# Designing a minibinder for a bacterial N-acetyltransferase domain-containing protein

Target sequence: MLQMLELRTVGAPLAGPLGEFFERLRAAGDERQFHPHPLDRAEADRRTRYDGRDLYYVLMDEARVIGYGMLRGWDEGYDIPSLGIAVHPDERGKGLSRLIMLFLHAAAKRRGAGTVRLTVNADNATALRLYREIGYTLRDMGGGRLEGIIRL

Starting binder: MTLRLKKPSRDDIKEVEIDLKGEAEDDGEALSFRSTLTFIYKDGSTEEKDGYLVFKDNKLYLVP

Computed backbone of the complex, before any changes:
Amino acid sequence: MLQMLELRTVGAPLAGPLGEFFERLRAAGDERQFHPHPLDRAEADRRTRYDGRDLYYVLMDEARVIGYGMLRGWDEGYDIPSLGIAVHPDERGKGLSRLIMLFLHAAAKRRGAGTVRLTVNADNATALRLYREIGYTLRDMGGGRLEGIIRL
Amino acid sequence: MTLRLKKPSRDDIKEVEIDLKGEAEDDGEALSFRSTLTFIYKDGSTEEKDGYLVFKDNKLYLVP
């Protein structure tokens, strides 16, 4: 049995590594494709103190955050959570987005969700390919955005 | 569905390719994906095994 990585709920000890991850995403210009909230250290602090119904996870390689995943909407009373993911720019092309998404689908199912949704820019060809391969049905929302839906 | 992971701790493994063969099996403690594991060694050789990708206790394991 080989332990490879750690996938953890976001919590207080992780504020530093999560802040570094957010700043790295911002420096790479990734907020155009990933903007659930600000990408700065203040937000990392807020995320590590989050205590609501939504789910936030980090994928760790030792002490370094290399991926970030979320299921949101339960705080607002929605039954269908919205999935968000981001992978560290230096760790892309390794299937980590797929790994995080598969975990999040299982986490949603444990919460009793039968459906997961996401949104994505229509010009994000890499993400669209991934979502279709996983089994999302994509629909035009207008304004250059698509909505993806998958039944679990 | 192919996933490639670097081994975090060093030995002669360069990376592992993981071909997930089905849907997750959830036993309430762990999530398990039946998989074909391809170990790619630093000397360029490879080894293929049937096994599992397992999430348990916040950790990701490969189980050959």

All structures and binding outcomes here are computed predictions, and none comes from an assay.

## 1. L62->M

Is predicted binding worse or better with the binder mutation L62->M? Much worse. L62, on the binder's last strand, makes a backbone hydrogen bond with target L2 and packs against target M4. The candidate has no reliable pose; perhaps flexible methionine secures this strand less well than branched leucine.

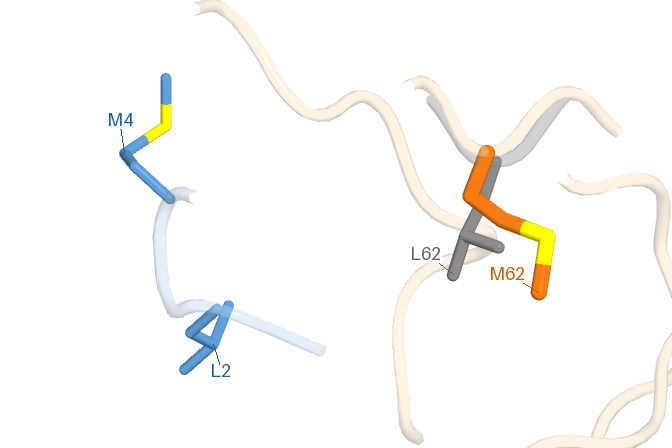
L62->M near target L2 and M4, with the old side chain gray, the new one orange and target residues blue. Only one of the repeated predictions is pictured each time, with dashes for its possible hydrogen bonds; the description keeps to bonds found in a majority of the models.

## 2. R4->E, E29->Q, A30->R, N58->A

Suppose R4->E, E29->Q, A30->R and N58->A were present. Would this be a poorer binder? Yes, a far poorer one is predicted. Binder R4 hydrogen-bonds to the backbone of target G93 and K94, while binder N58 meets target L7 and R8. Binder loop positions 29 and 30 only graze target R110, which their more positive charge might repel. Without a dependable pose, no single mutation can be blamed.

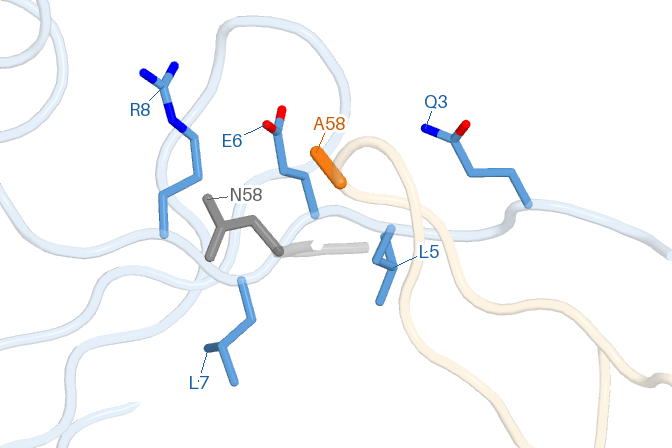
N58->A, overlaid on the earlier pose, near target L7 and R8.

## 3. K7->F

Does binding get worse or better with K7->F? Most likely neither, by prediction. This binder loop residue already touches target M4. Phenylalanine also reaches target L2, and binder I18 joins in against M4, but the extra hydrophobic contact brings no clear benefit. The baseline stays.

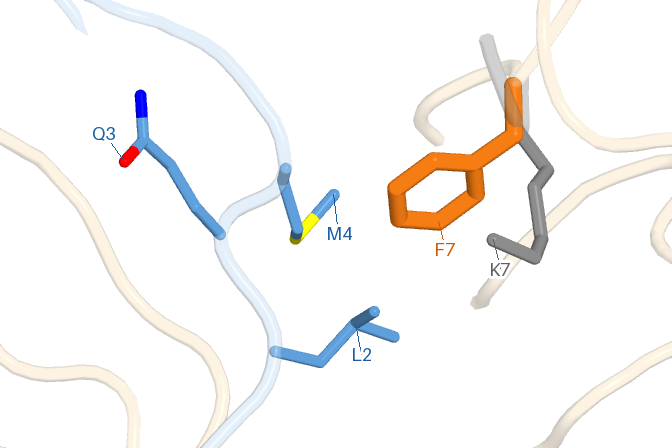
K7->F beside target L2, Q3 and M4.

## 4. R4->T, N58->W, Y61->L

If we make R4->T, N58->W and Y61->L, do we lose affinity? No, predicted affinity is kept. Binder T4 loses the hydrogen bond to target G93 but retains the backbone bond to K94. Binder W58 keeps its backbone bond to target L7 and extends its packing from R8 to T9. Binder L61 rests on target M1 and Q3, as tyrosine did. Backbone bonds can survive very different side chains, which may explain the tolerance. The baseline is unchanged.

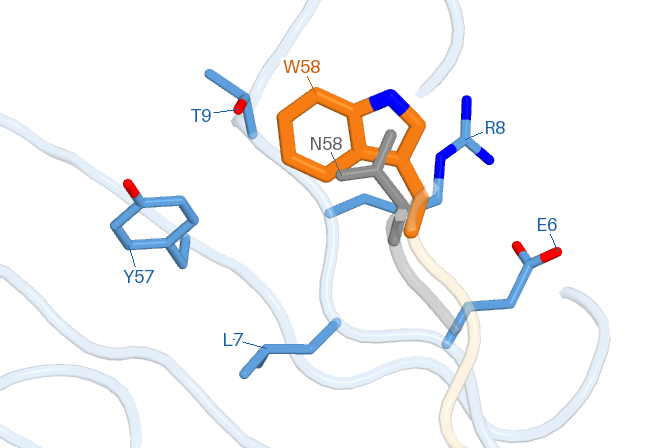
N58->W near target L7, R8 and T9.

## 5. L31->E

Is modelled binding worse or better with L31->E? Far worse. L31, on the binder's third strand, lies against F103, A106 and R110 of a target helix. Glutamate yields no trustworthy pose, probably because burying a charge on this largely nonpolar patch costs more than the nearby arginine can repay.

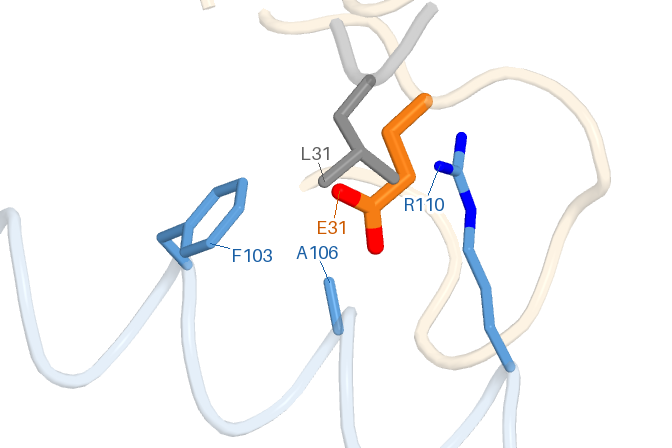
L31->E, overlaid on the earlier pose, near target F103, A106 and R110.

## 6. L31->D

Suppose L31->D were present. Would this be a poorer binder? Yes, a poorer one is expected. Aspartate also replaces the hydrophobic packing with a charge, and again no reliable pose emerges. The contacts do not explain why the drop is smaller than with glutamate.

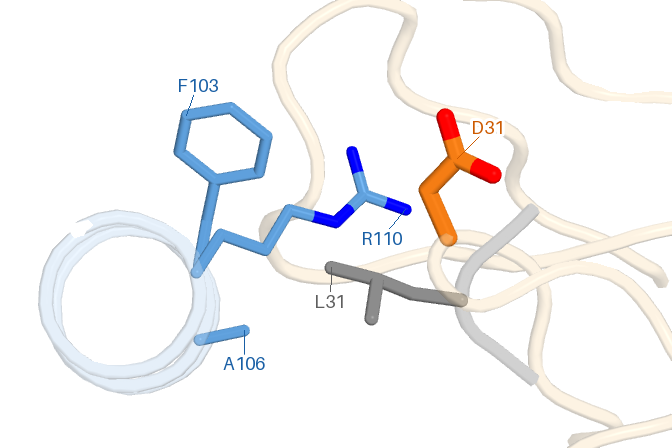
L31->D, overlaid on the earlier pose, near target F103, A106 and R110.

## 7. S9->L

Can you tell whether binding gets worse or better with S9->L? Better, most likely, according to the prediction. Serine in this binder loop has no lasting target contact, whereas leucine packs against target M4, plausibly shielding it from water. Binder K7 leaves M4, while binder L3 gains contact with target R98, and binder L5 with target G95 and L99. This candidate becomes the baseline.

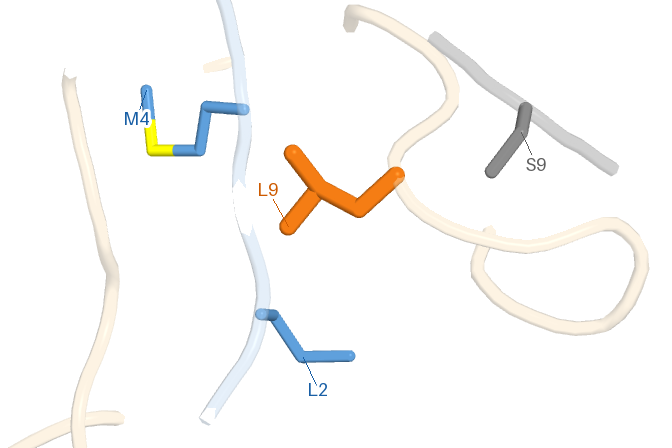
S9->L near target L2 and M4, with the old binder overlaid on the new pose.

## 8. L9->Q, L31->N, F55->W

If we make L9->Q, L31->N and F55->W, do we lose affinity? Yes, predicted affinity falls sharply. Polar amides replace the binder leucines touching target M4 and A106, and a larger ring replaces binder F55 against target L7 and F103. No pose is dependable. Lost hydrophobic packing, crowding or both could be responsible.

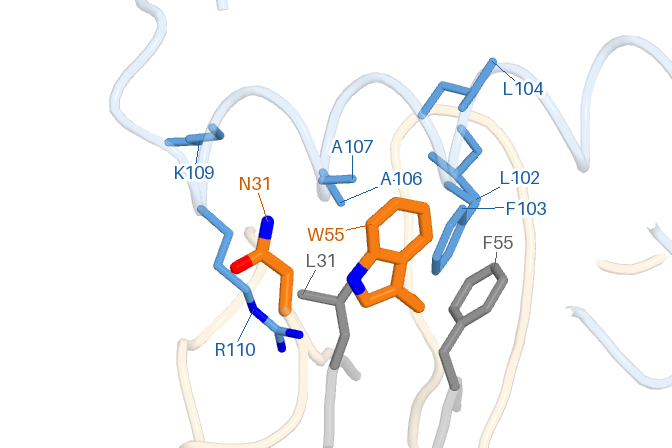
F55->W and L31->N, overlaid on the earlier pose, near target F103, A106 and R110.

## 9. L9->E, F33->L, F55->L, P64->F

Is predicted binding worse or better with L9->E, F33->L, F55->L and P64->F? Much worse. Binder E9 gives up target M4 and only brushes Q3. Binder L33 still meets target L102, but binder L55 keeps target F103 while losing L7. Binder F64 gains target L2, and the pose moves. Poorer coverage of M4 and L7 is a plausible cause, though no mutation is isolated.

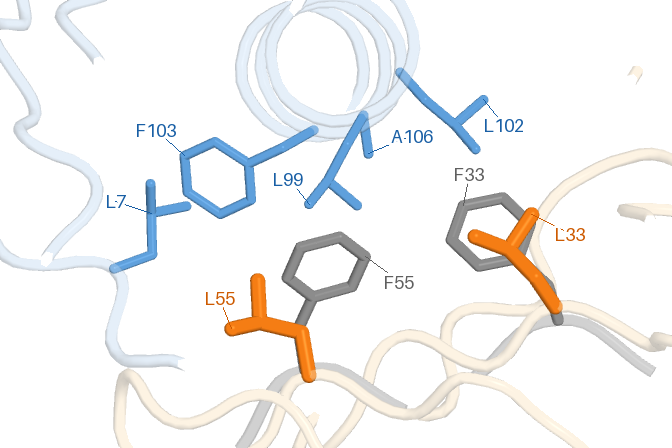
F55->L and F33->L near target L7, L102 and F103.

## 10. L9->I, D26->A, F55->T

Suppose L9->I, D26->A and F55->T were present. Would this be a poorer binder? Yes, far poorer in the model. Binder I9 keeps target M4 and adds L2. However, binder A26 cannot make aspartate's salt bridge to target R110, and binder T55 touches target F103 without reaching L7. Either loss could outweigh the added packing.

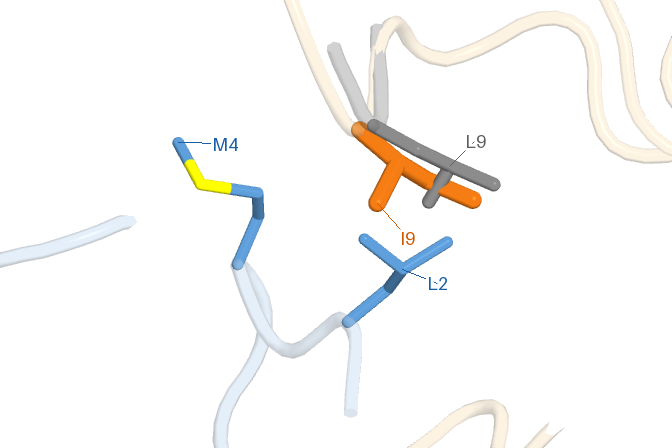
L9->I beside target L2 and M4.

## 11. L53->A

Does binding get worse or better with L53->A? Most likely much worse, the prediction says. L53, on the binder's fourth strand, only lightly touches target M4, L99 and L102, yet alanine leaves no credible pose. Such light contacts hardly explain the loss; leucine may support the binder's fold or fill space between its neighbors.

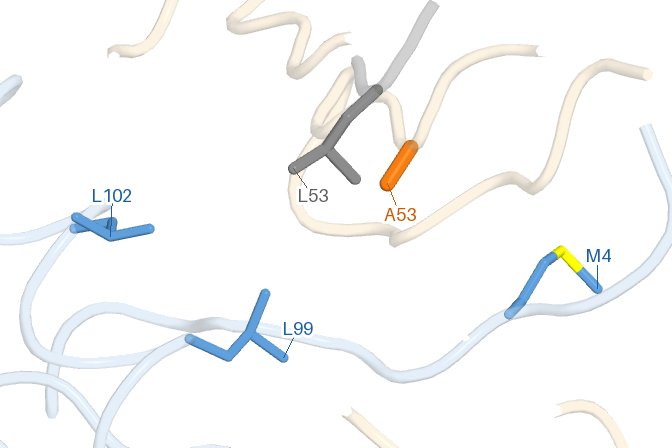
L53->A, overlaid on the earlier pose, near target M4, L99 and L102.

## 12. L60->I

If we make L60->I, do we lose affinity? No, we are predicted to gain it. On the binder's last strand, isoleucine preserves the backbone bonds to target M4 and L5 and the packing against target L5 and L99, while adding packing against M4 and L7. Binder L53 now settles against target L99, and binder K59 forms a salt bridge with target E6. Isoleucine's beta-branched shape favors strands and seems to fit better here. This is the new baseline.

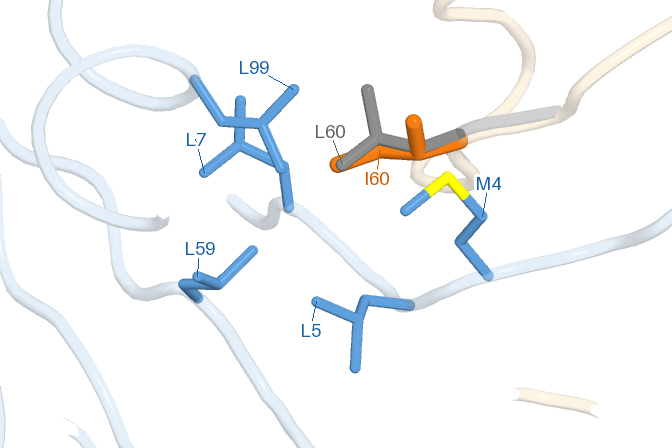
L60->I among target M4, L5, L7 and L99.

## 13. K7->P

Is computed binding worse or better with K7->P? Worse. In the current baseline, binder K7 touches target L5 and forms salt bridges with target D61 and E91, despite the positive R64 and K94 nearby. Proline makes no persistent contact, so losing those attractions probably outweighs any relief from repulsion.

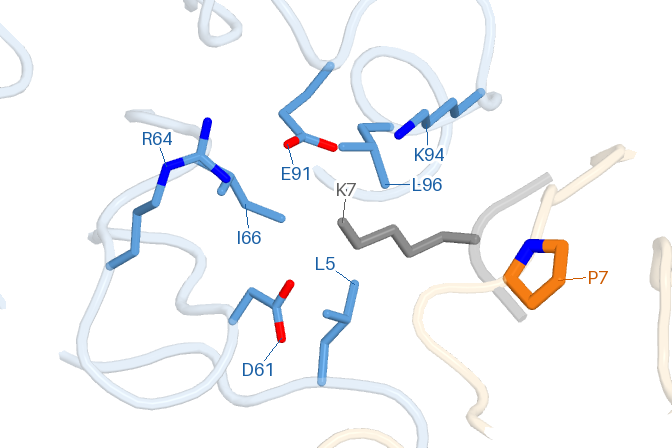
K7->P near target L5, D61, R64, E91 and K94.

## 14. L3->S

Suppose L3->S were present. Would this be a poorer binder? Yes, a much poorer one is predicted. L3, on the binder's first strand, packs against R98 and L99 of the target helix. Serine instead touches target G95 and hydrogen-bonds to its backbone, apparently a poor trade for hydrophobic bulk. Binder K6 also loses its backbone bond to target K94, although binder R4 gains one.

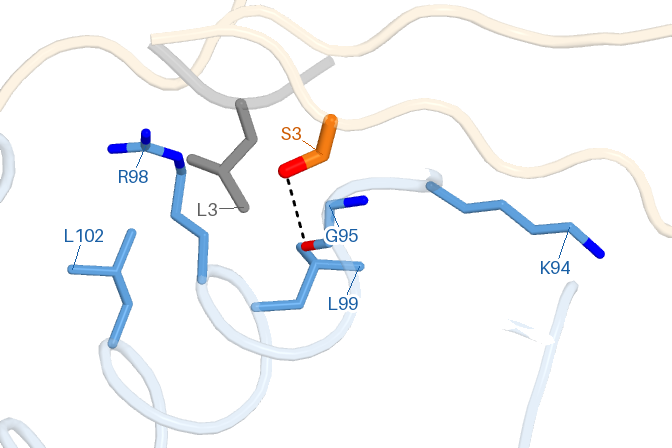
L3->S near target G95, R98 and L99.

## 15. L3->A

Can you tell whether binding gets worse or better with L3->A? Far worse, most likely, in the model. Alanine only skims target R98 and misses L99, and binder K6 again loses its bond to target K94. Together with serine, this suggests that the position needs size as well as nonpolar character.

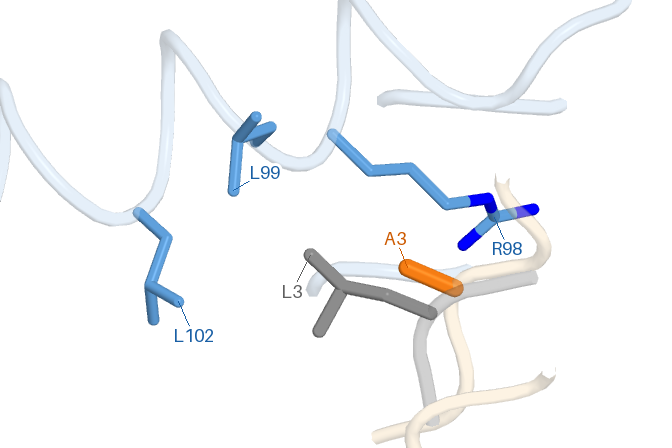
L3->A near target R98, L99 and L102.

## 16. L31->I, N58->G, Y61->L

If we make L31->I, N58->G and Y61->L, do we lose affinity? No, predicted affinity rises. Binder I31 stays on target A106 and R110, though not F103. Binder G58 keeps the backbone bond to target L7 without packing on R8, and binder L61 retains target M1 and Q3. The salt bridge from binder K59 to target E6 disappears. These contacts do not explain the gain, which might reflect a better-fitting strand or turn. All three mutations enter the baseline.

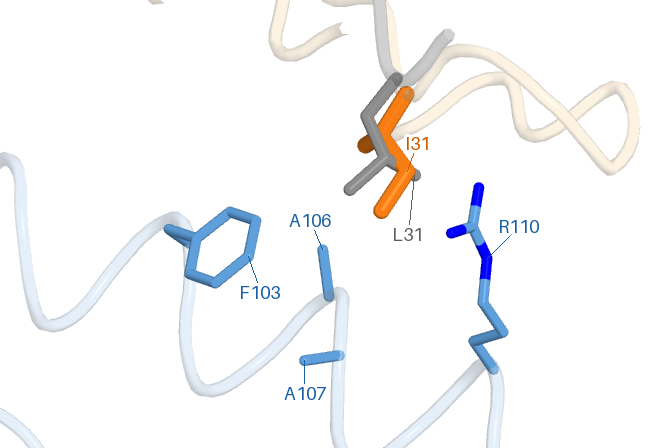
L31->I near target F103, A106 and R110.

## 17. L5->F, F33->M, F55->A

Is predicted binding worse or better with L5->F, F33->M and F55->A? Much worse. In the baseline, binder L5 meets target M4, G95 and L99, binder F33 meets target L102, and binder F55 spans target L7, L99 and F103. The candidate has no reliable pose. Crowding at position 5 or a cavity at 55 could contribute, but the effects cannot be separated.

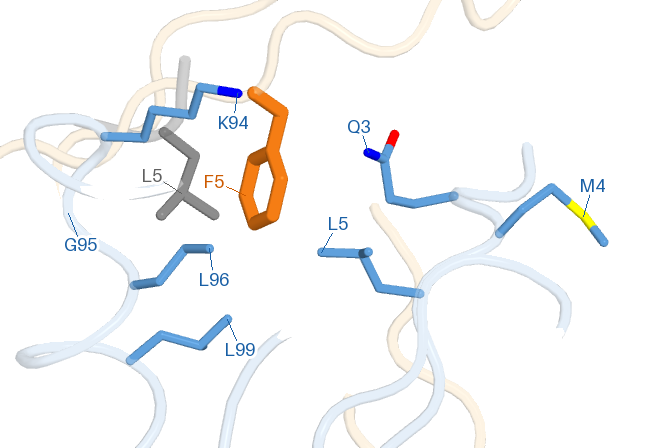
L5->F, overlaid on the earlier pose, near target M4, G95 and L99.

## 18. T2->P, K7->P, P8->K, G22->P

Suppose T2->P, K7->P, P8->K and G22->P were present. Would this be a poorer binder? No, a better one is predicted. Binder P7 gives up lysine's salt bridges but packs against target L2 and M4. Binder position 8, previously without steady contact, now packs and backbone-bonds with target Q3 and forms salt bridges with target D61 and E62. Binder P2 and P22 touch the target only lightly and may stiffen their loops.

K7->P alone lowered predicted binding, so K8 may compensate by taking over the acidic patch, though no candidate tests it alone. All four mutations are kept.

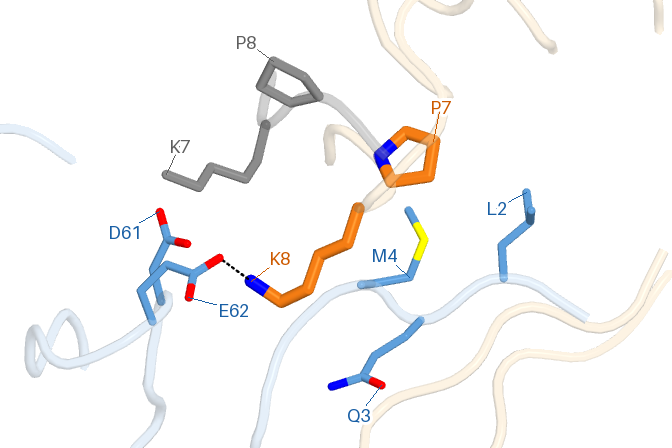
K7->P and P8->K near target L2, Q3, M4, D61 and E62, with the old binder overlaid on the new pose.

## The resulting design

Candidate 18 is the best overall, with a confidently modelled interface and far better predicted binding than the start. It carries T2->P, K7->P, P8->K, S9->L, G22->P, L31->I, N58->G, L60->I and Y61->L.

Final binder: MPLRLKPKLRDDIKEVEIDLKPEAEDDGEAISFRSTLTFIYKDGSTEEKDGYLVFKDGKILLVP

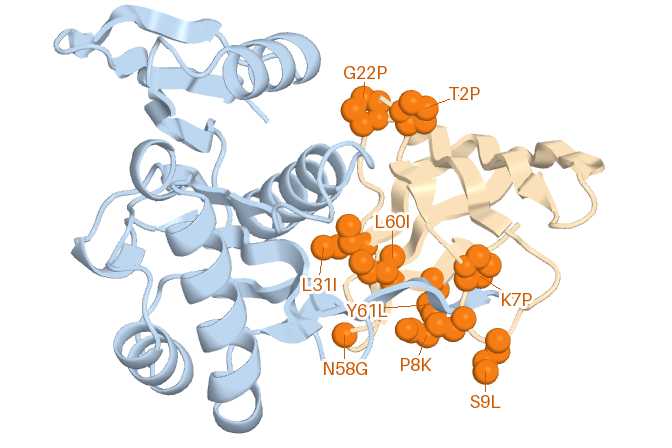
The final complex, with the target pale blue, the binder pale orange and side chains that differ from the start as orange spheres.

## What this target wants

The predictions favor a binder strand, positions 58 to 62, that pairs through its backbone with the target's strand from L2 to L7. Isoleucine is preferred to leucine at binder position 60, and leucine to methionine at 62.

They also favor hydrophobic coverage of target M4, L7 and the helix face bearing L99, L102, F103 and A106. On the binder, this means leucine at 3 and 53, leucine or isoleucine at 31, and leucine over serine at 9. Binder L5, F33 and F55 also look worth keeping, although they change only alongside other mutations.

Charges appear to belong at the rim, with a binder lysine near target D61 and binder D26 facing target R110. The predictions argue against acids at binder position 31, small side chains at 3 or 53, and removing the lysine near target D61 without a replacement.